Target, a bacterial coenzyme Q-binding protein COQ10 START domain-containing protein: MYTLERTQRLPISIQEAWDFFQDPSNLATITPEYMGFDIMSKVPSEMYPGLFIHYRVSPLLGIKMNWTTEITQVHAPHYFVDEQRVGPYSIWHHEHHFKEIDGGVEMLDRVSYKIPFGILGKIAHPILVKSKLQEIFDYRIKKVEEVFGVWKK

Starting design, a 70-residue minibinder: SRRLRRVRRRAERLARAVRAGDDEAARELVDLVMNADDEEQYEAYQGAGRVDPEVQHFVLFLVFLKNGAI

In silico complex, binder last:
């Protein structure tokens, strides 16, 4: 089991951050584009524990895969958890934390993940998976700064 | 084509070695997929699938990461 943790500070209120990040449509705008990545389920205006979000992805032309996420905890506007139920990881547990700070909000993303495939996953993680996940979060940080501005304190 | 057939056959050989527990073959398979164009990725996917569905899923996972982490 591996862990990736990233923090980011933004010059916005905790409620502005919550409203943006709790909406899967907004998350799509800050995630690197993935060929054929579509939300296939109806998404409510407010997330709740037990909500399932279904995606279809096409990582290679002509091949489709399902990604299903369950929202397992919601404590607005401070905390929510999403977990993969169907998808490429054997475990994907993503915590979203929001804390008021002087002049804005501090966000923390903590991903706990396990790669399938036994020894193959252990070989692939240091070569590829860790760096690709870091790239995804680095991209997300820059996109969020484009939306909300750069933290200057 | 001759290039694509070579990719498929290499993926088959690597998949057999990976199934047998060869760590270096697993590294080579990662390198093959990460340096492949779309057609070569498809051939690697097909080649691995002729050998072992778990190795085929591993190839698809690598493709997912390569094409989704832009």
């Amino acid at each position: 089991m591996y862990t990736l943790e990233r923090t980011q500070r933004l010059p916005i209120s905790i409620q502005e951050a919550w409203d943006f990040f709790q909406d899967p449509s907004n998350l799509a705008t800050i995630t690197p584009e993935y060929m054929g990545f579509d939300i296939m389920s109806k998404v409510p205006s407010e997330m709740y524990p037990g909500l399932f979000i279904h995606y279809r992805v096409s990582p290679l032309l002509g091949i489709k895969m399902n990604w299903t996420t369950e929202i397992t905890q919601v404590h607005a506007p401070h905390y929510f958890v999403d977990e993969q139920r169907v998808g490429p990881y054997s475990i994907w547990h993503h915590e979203h934390h929001f804390k008021e700070i002087d002049g804005g909000v501090e966000m923390l993303d903590r991903v706990s993940y396990k790669i399938p495939f036994g020894i193959l996953g252990k070989i692939a993680h240091p070569i590829l998976v860790k760096s690709k996940l870091q790239e995804i979060f680095d991209y997300r940080i820059k996109k969020v700064e484009e939306v909300f501005g750069v933290w200057k304190k | 084509s001759r290039r694509l057939r070579r990719v498929r056959r290499r993926a088959e050989r690597l998949a057999r070695a990976v199934r047998a527990g060869d760590d270096e073959a697993a590294r080579e398979l990662v390198d093959l997929v990460m340096n492949a164009d779309d057609e070569e990725q498809y051939e690697a996917y097909q080649g691995a699938g002729r050998v072992d569905p778990e190795v085929q899923h591993f190839v698809l996972f690598l493709v997912f990461l390569k094409n989704g982490a832009i």

The site is largely hydrophobic. Binder helix 4 lies against target W67 and loops bearing P59, L60, I63, P88, Y89 and F117. Together with helices 1 and 2, it also covers the target's helical stretch from L120 to V129, while helix 3 meets target L60 and I63.

All structures and effects on binding described here are computed, not measured in a laboratory. Each mutant is made from the best design so far, called the template, and compared with it.

What does V30I/F64Y/L65Q/N67R do to the starting design?

Prediction: The mutant ranks higher and becomes the template. Binder I30 rests on target A124 and I127, where valine only grazed I127. Binder Y64 adds target V57, Q65 gains a hydrogen bond to target Y89, and R67 reaches target M35 while keeping the bond to the target's P59 backbone. Any of these could contribute.

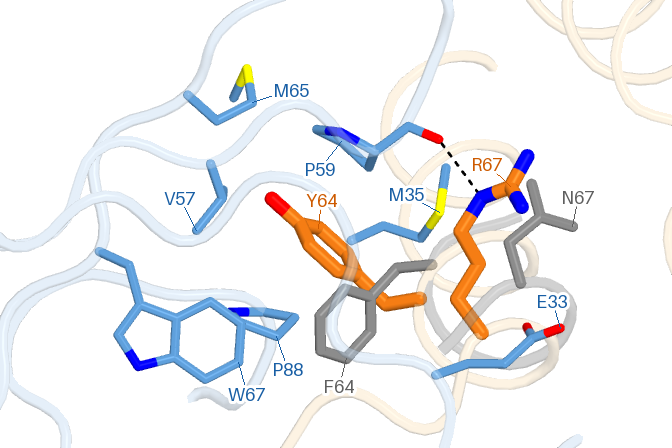
F64Y and N67R near target M35, V57, P59 and W67, with old side chains gray, new ones orange and target residues blue. Each close-up shows one of several predicted models, with close polar atoms joined by dashes; the discussion ignores those that don't recur across predictions.

How does H57Y/F58D fare?

Prediction: It ranks far lower and cannot be placed reliably on the target. In the template, both helix 4 residues touch target F117, and F58 also meets target L120 and A124. Aspartate's charge probably suits this oily patch poorly, though H57Y may share the blame.

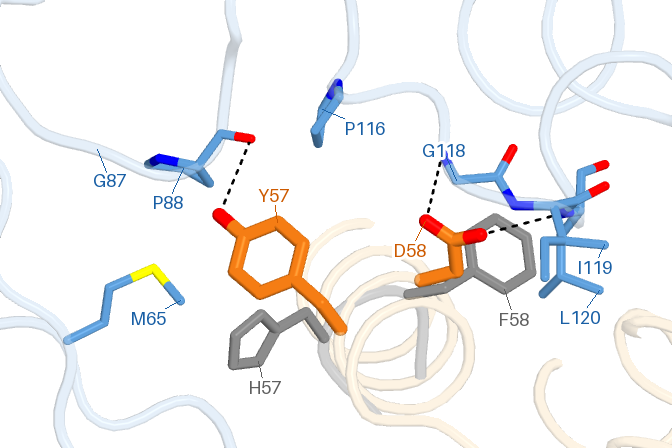
H57Y and F58D near target P116, G118 and L120.

What happens with Y64A/Q65L?

Prediction: This pair ranks higher and is carried forward. Binder A64 retains only target P59 among the ring's partners. Binder L65 gives up the hydrogen bond and lies against target V129, K132 and L133, while helix 2 gains contacts with target L128 and K132. A small residue at 64 may let the helices settle more comfortably.

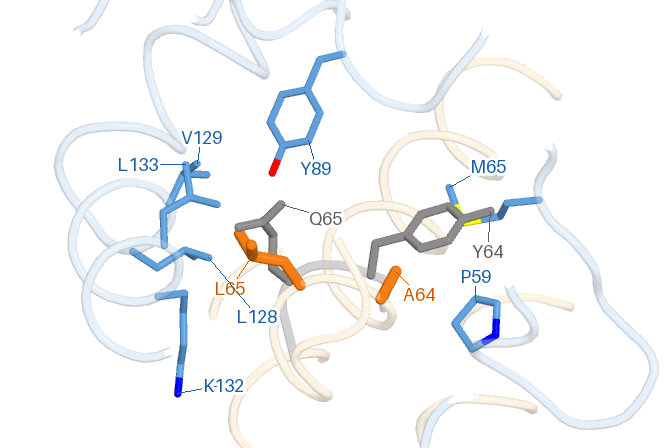
Y64A and Q65L among target P59, V129, K132 and L133.

And with D23E/A64Y?

Prediction: The design ranks lower. Binder position 23 touches target I123 either way. Tyrosine spreads across target V57, P59, M65, W67 and P88, but helix 2 loses its new contacts with target L128 and K132. This suggests that bulk at 64 costs packing elsewhere.

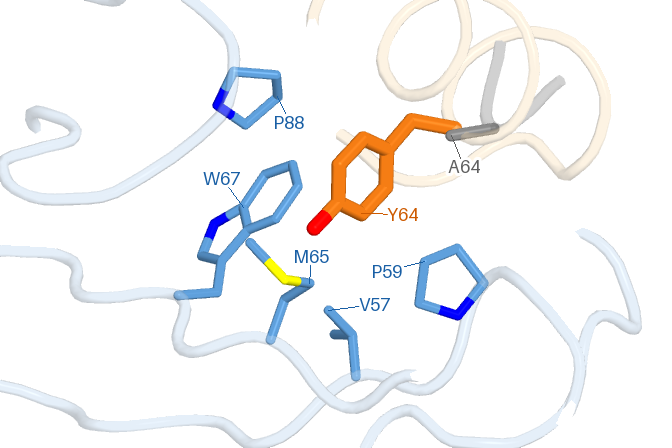
A64Y beside target V57, P59, M65, W67 and P88.

Where does R19Q/V55T rank?

Prediction: About level with the template, which stays. Neither original residue has a steady target contact, and afterwards binder T55 merely brushes target L120. Both positions appear peripheral.

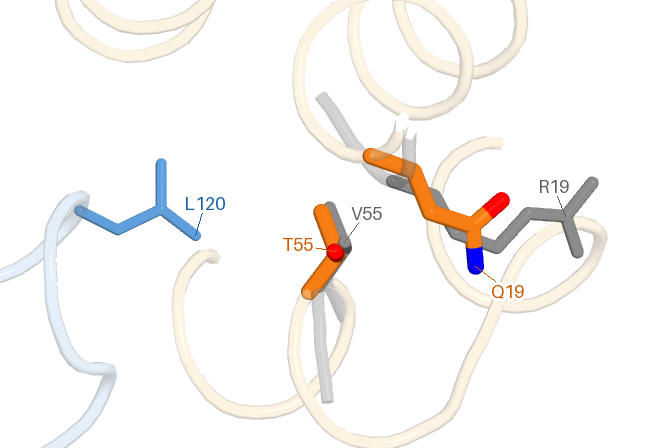
R19Q and V55T with target L120.

What is the effect of H57M/L65Q?

Prediction: The ranking is essentially unchanged, and neither mutation is kept. Methionine takes over histidine's contact with target F117. Binder Q65 regains the hydrogen bond to target Y89 but loses target K132 and L133, so the polar gain may offset lost packing.

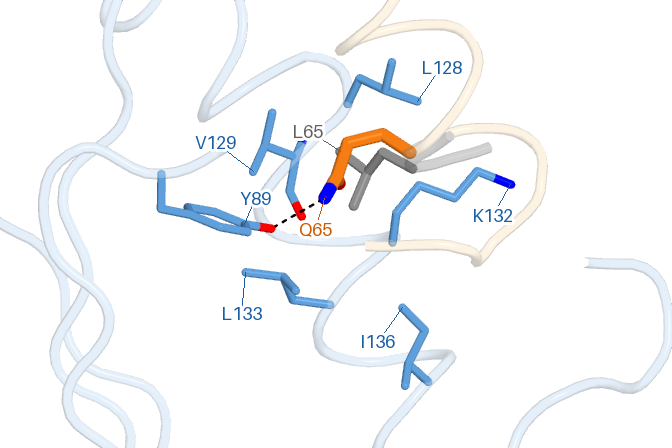
L65Q near target Y89, V129, K132 and L133.

How does F58D/L65I compare?

Prediction: It ranks far lower. Binder D58 touches target G118 and L120 but loses the ring's contacts with target F117 and A124. Binder I65 keeps only target K132. Both mutations remove hydrophobic packing from helix 4, a likely cause of the drop.

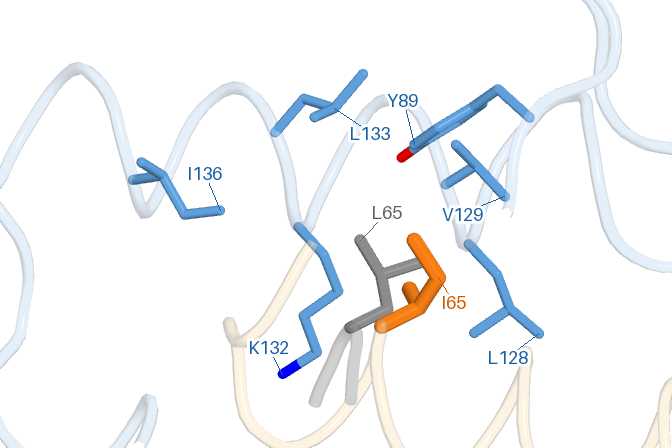
L65I beside target V129, K132 and L133.

What comes of R27W/K66I/R67W/G68Y?

Prediction: The mutant ranks far lower, with no dependable binding arrangement. In the template, binder R27 touches target I127, R67 bonds to the target's P59 backbone, and K66 and G68 skim target Y34. Large rings could crowd the interface or remove that bond, but there are no reliable new contacts to judge by.

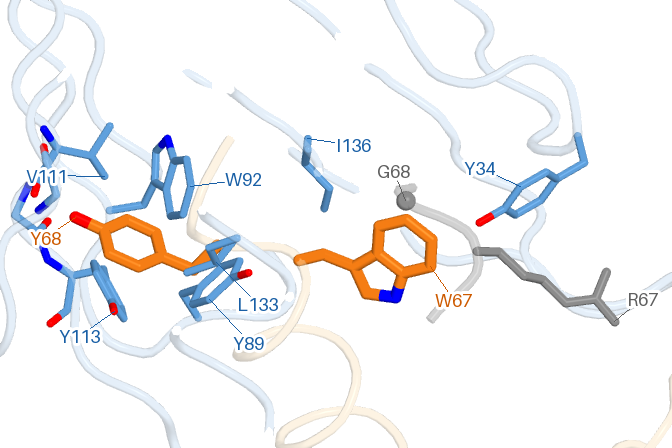
R67W and G68Y near target Y34, Y89 and W92, with the mutant laid onto the template's pose.

What about F61I/K66F?

Prediction: This ranks far lower, and its placement is uncertain. Binder F61 normally sits among target P88, Y89, I115 and F117, whereas binder K66 hardly reaches the target. Isoleucine may fail to fill the ring's space, although the mutations cannot be separated.

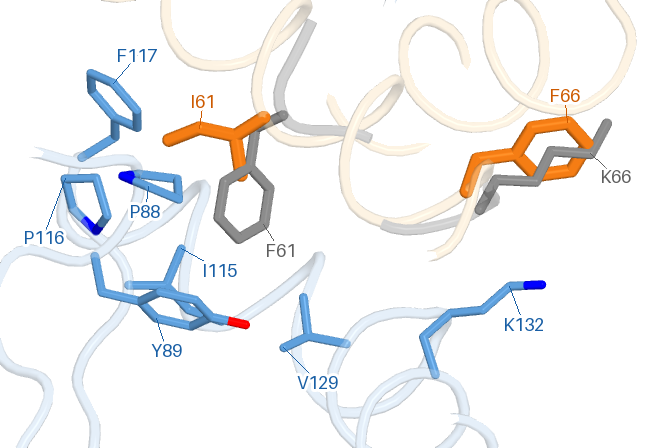
F61I and K66F with target P88, Y89, I115 and F117.

How does the template respond to V18W/I30Q/L60S/V63F?

Prediction: The result ranks far lower. Binder Q30 loses target A124 and I127, and S60 has only faint contacts where leucine covered target P59, L60, I63 and M65. Binder position 18 shifts from target L120 to I123, and F63 adds target P59 and I63. The added rings apparently cannot make up for turning two hydrophobic positions polar.

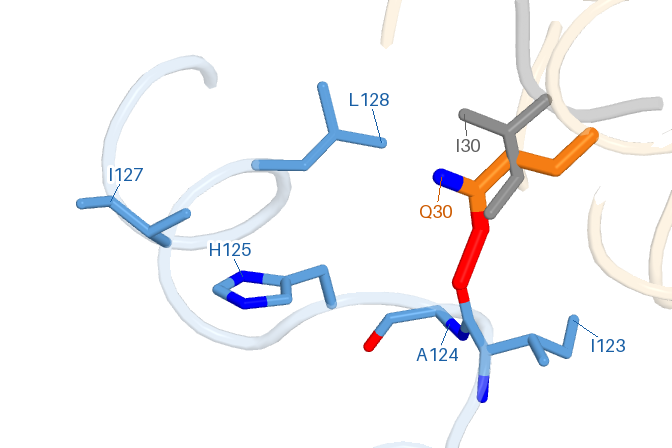
I30Q beside target A124, I127 and L128.

What does M34I/L65Q do?

Prediction: It ranks higher and becomes the template. In helix 2, I34 keeps target L128 and lets go of target K132. Binder Q65 hydrogen-bonds to target Y89 while lying along target L128, V129 and K132. Since L65Q brought no gain alongside H57M, its value may depend on its neighbours, or I34 may supply the benefit.

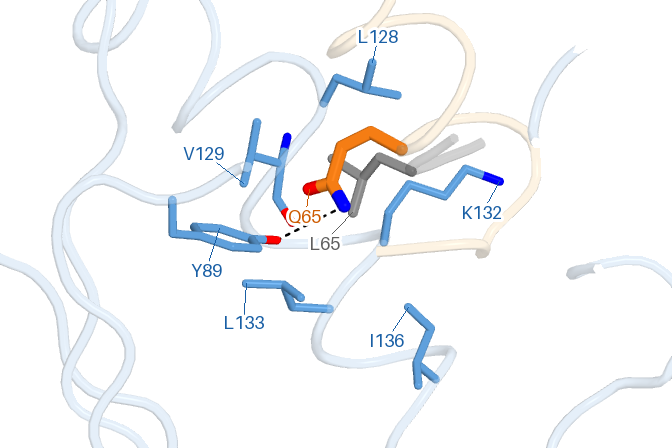
L65Q among target Y89, L128, V129 and K132.

Where does A64G/Q65H land?

Prediction: Lower than the template. Histidine preserves the bond to target Y89, but glycine scarcely reaches target P59, and binder I34 loses target L128. Glycine lacks alanine's methyl group and tends to loosen helices, either of which could matter.

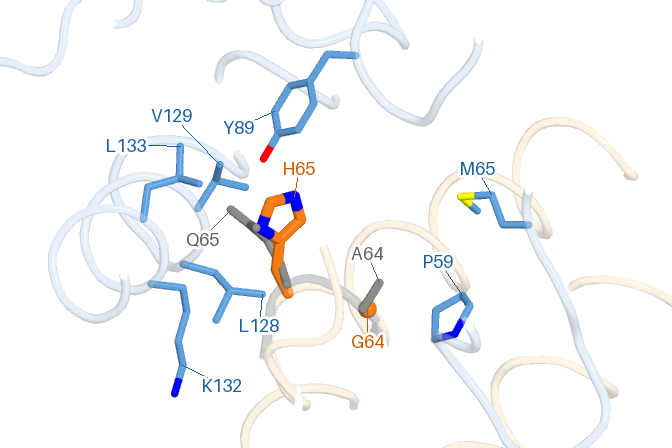
A64G and Q65H near target P59, Y89 and V129.

What follows from F61Q/A69I?

Prediction: The mutant ranks far lower. Binder Q61 bonds to the target's P88 backbone but loses target Y89, I115 and F117. In the binder's tail, I69 adds target V57 and P59. These gains seem a poor exchange for aromatic packing.

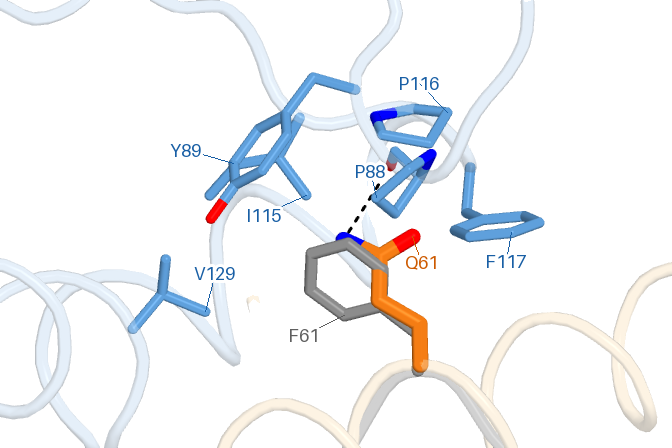
F61Q among target P88, Y89, I115 and F117.

How does F58D/Q65I perform?

Prediction: It ranks far lower. Binder D58 holds only target L120, and I65 only target K132, with no bond to target Y89. Binder H57 and F61 also lose target F117, suggesting that the disturbance spreads along helix 4.

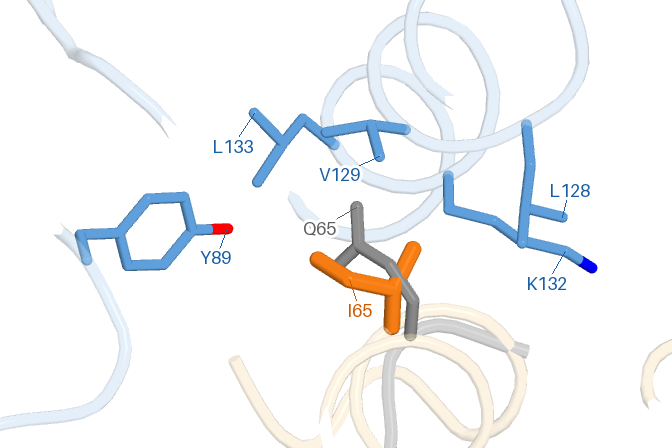
Q65I near target Y89, V129 and K132.

What results from Q41R/L62Q/Q65D/R67K?

Prediction: The design ranks far lower, and no trustworthy complex emerges to explain why. In the template, binder Q41 grazes target L60, L62 and Q65 cover target L128, and R67 bonds to the target's P59 backbone. Added polarity and charge beside target L128 are a plausible cause.

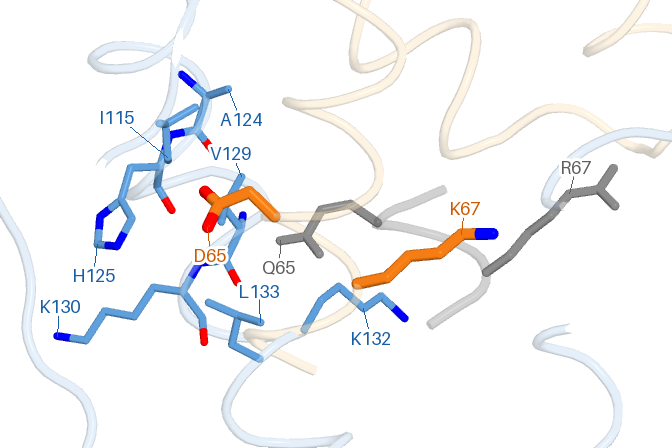
Q65D and R67K with target V129, K132 and L133, the mutant overlaid on the template's pose.

And V63L/I70V?

Prediction: This pair ranks lower. Binder L63 still meets target L60, and V70 keeps target W67, P88 and its backbone bond to target Y89. Binder R67 switches its hydrogen bond from the backbone of target P59 to that of S58. These modest shifts do not clearly explain the drop.

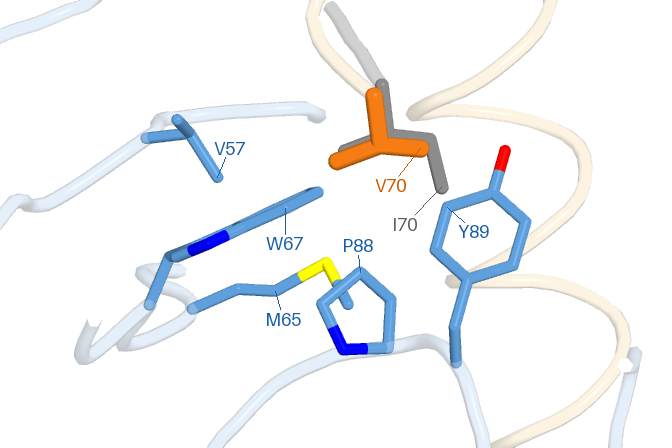
I70V beside target W67, P88 and Y89.

Which design is best overall?

The one carrying V30I/M34I/F64A/L65Q/N67R, which ranks far higher than the start and has a confidently predicted interface: SRRLRRVRRRAERLARAVRAGDDEAARELIDLVINADDEEQYEAYQGAGRVDPEVQHFVLFLVAQKRGAI

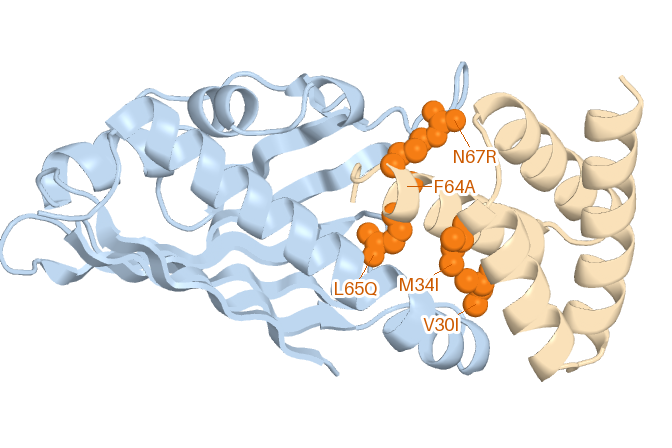
The final complex, with the target pale blue, the binder pale orange and side chains that differ from the start as orange spheres.

What does this target want from a binder?

The predictions favor a hydrophobic helix 4 built around two aromatic rings: F58 against target F117, L120 and A124, and F61 among target P88, Y89, I115 and F117. Aliphatic residues flank them, with binder L60 and V63 on the loop around target L60, and binder I30, I34 and L62 on the target's I123 to L128 stretch.

They also favor alanine at binder position 64, facing target P59, and hydrogen bonds from binder Q65 to target Y89 and from binder R67 to the target's P59 backbone. Leucine is also workable at 65.

Because mutations always came in groups, the warnings are inferences. The predictions disfavor charge at binder position 58, losing the ring at 61, polar residues at 30, 60 or 62, tyrosine or glycine in place of A64, and bulky rings at 66 to 68.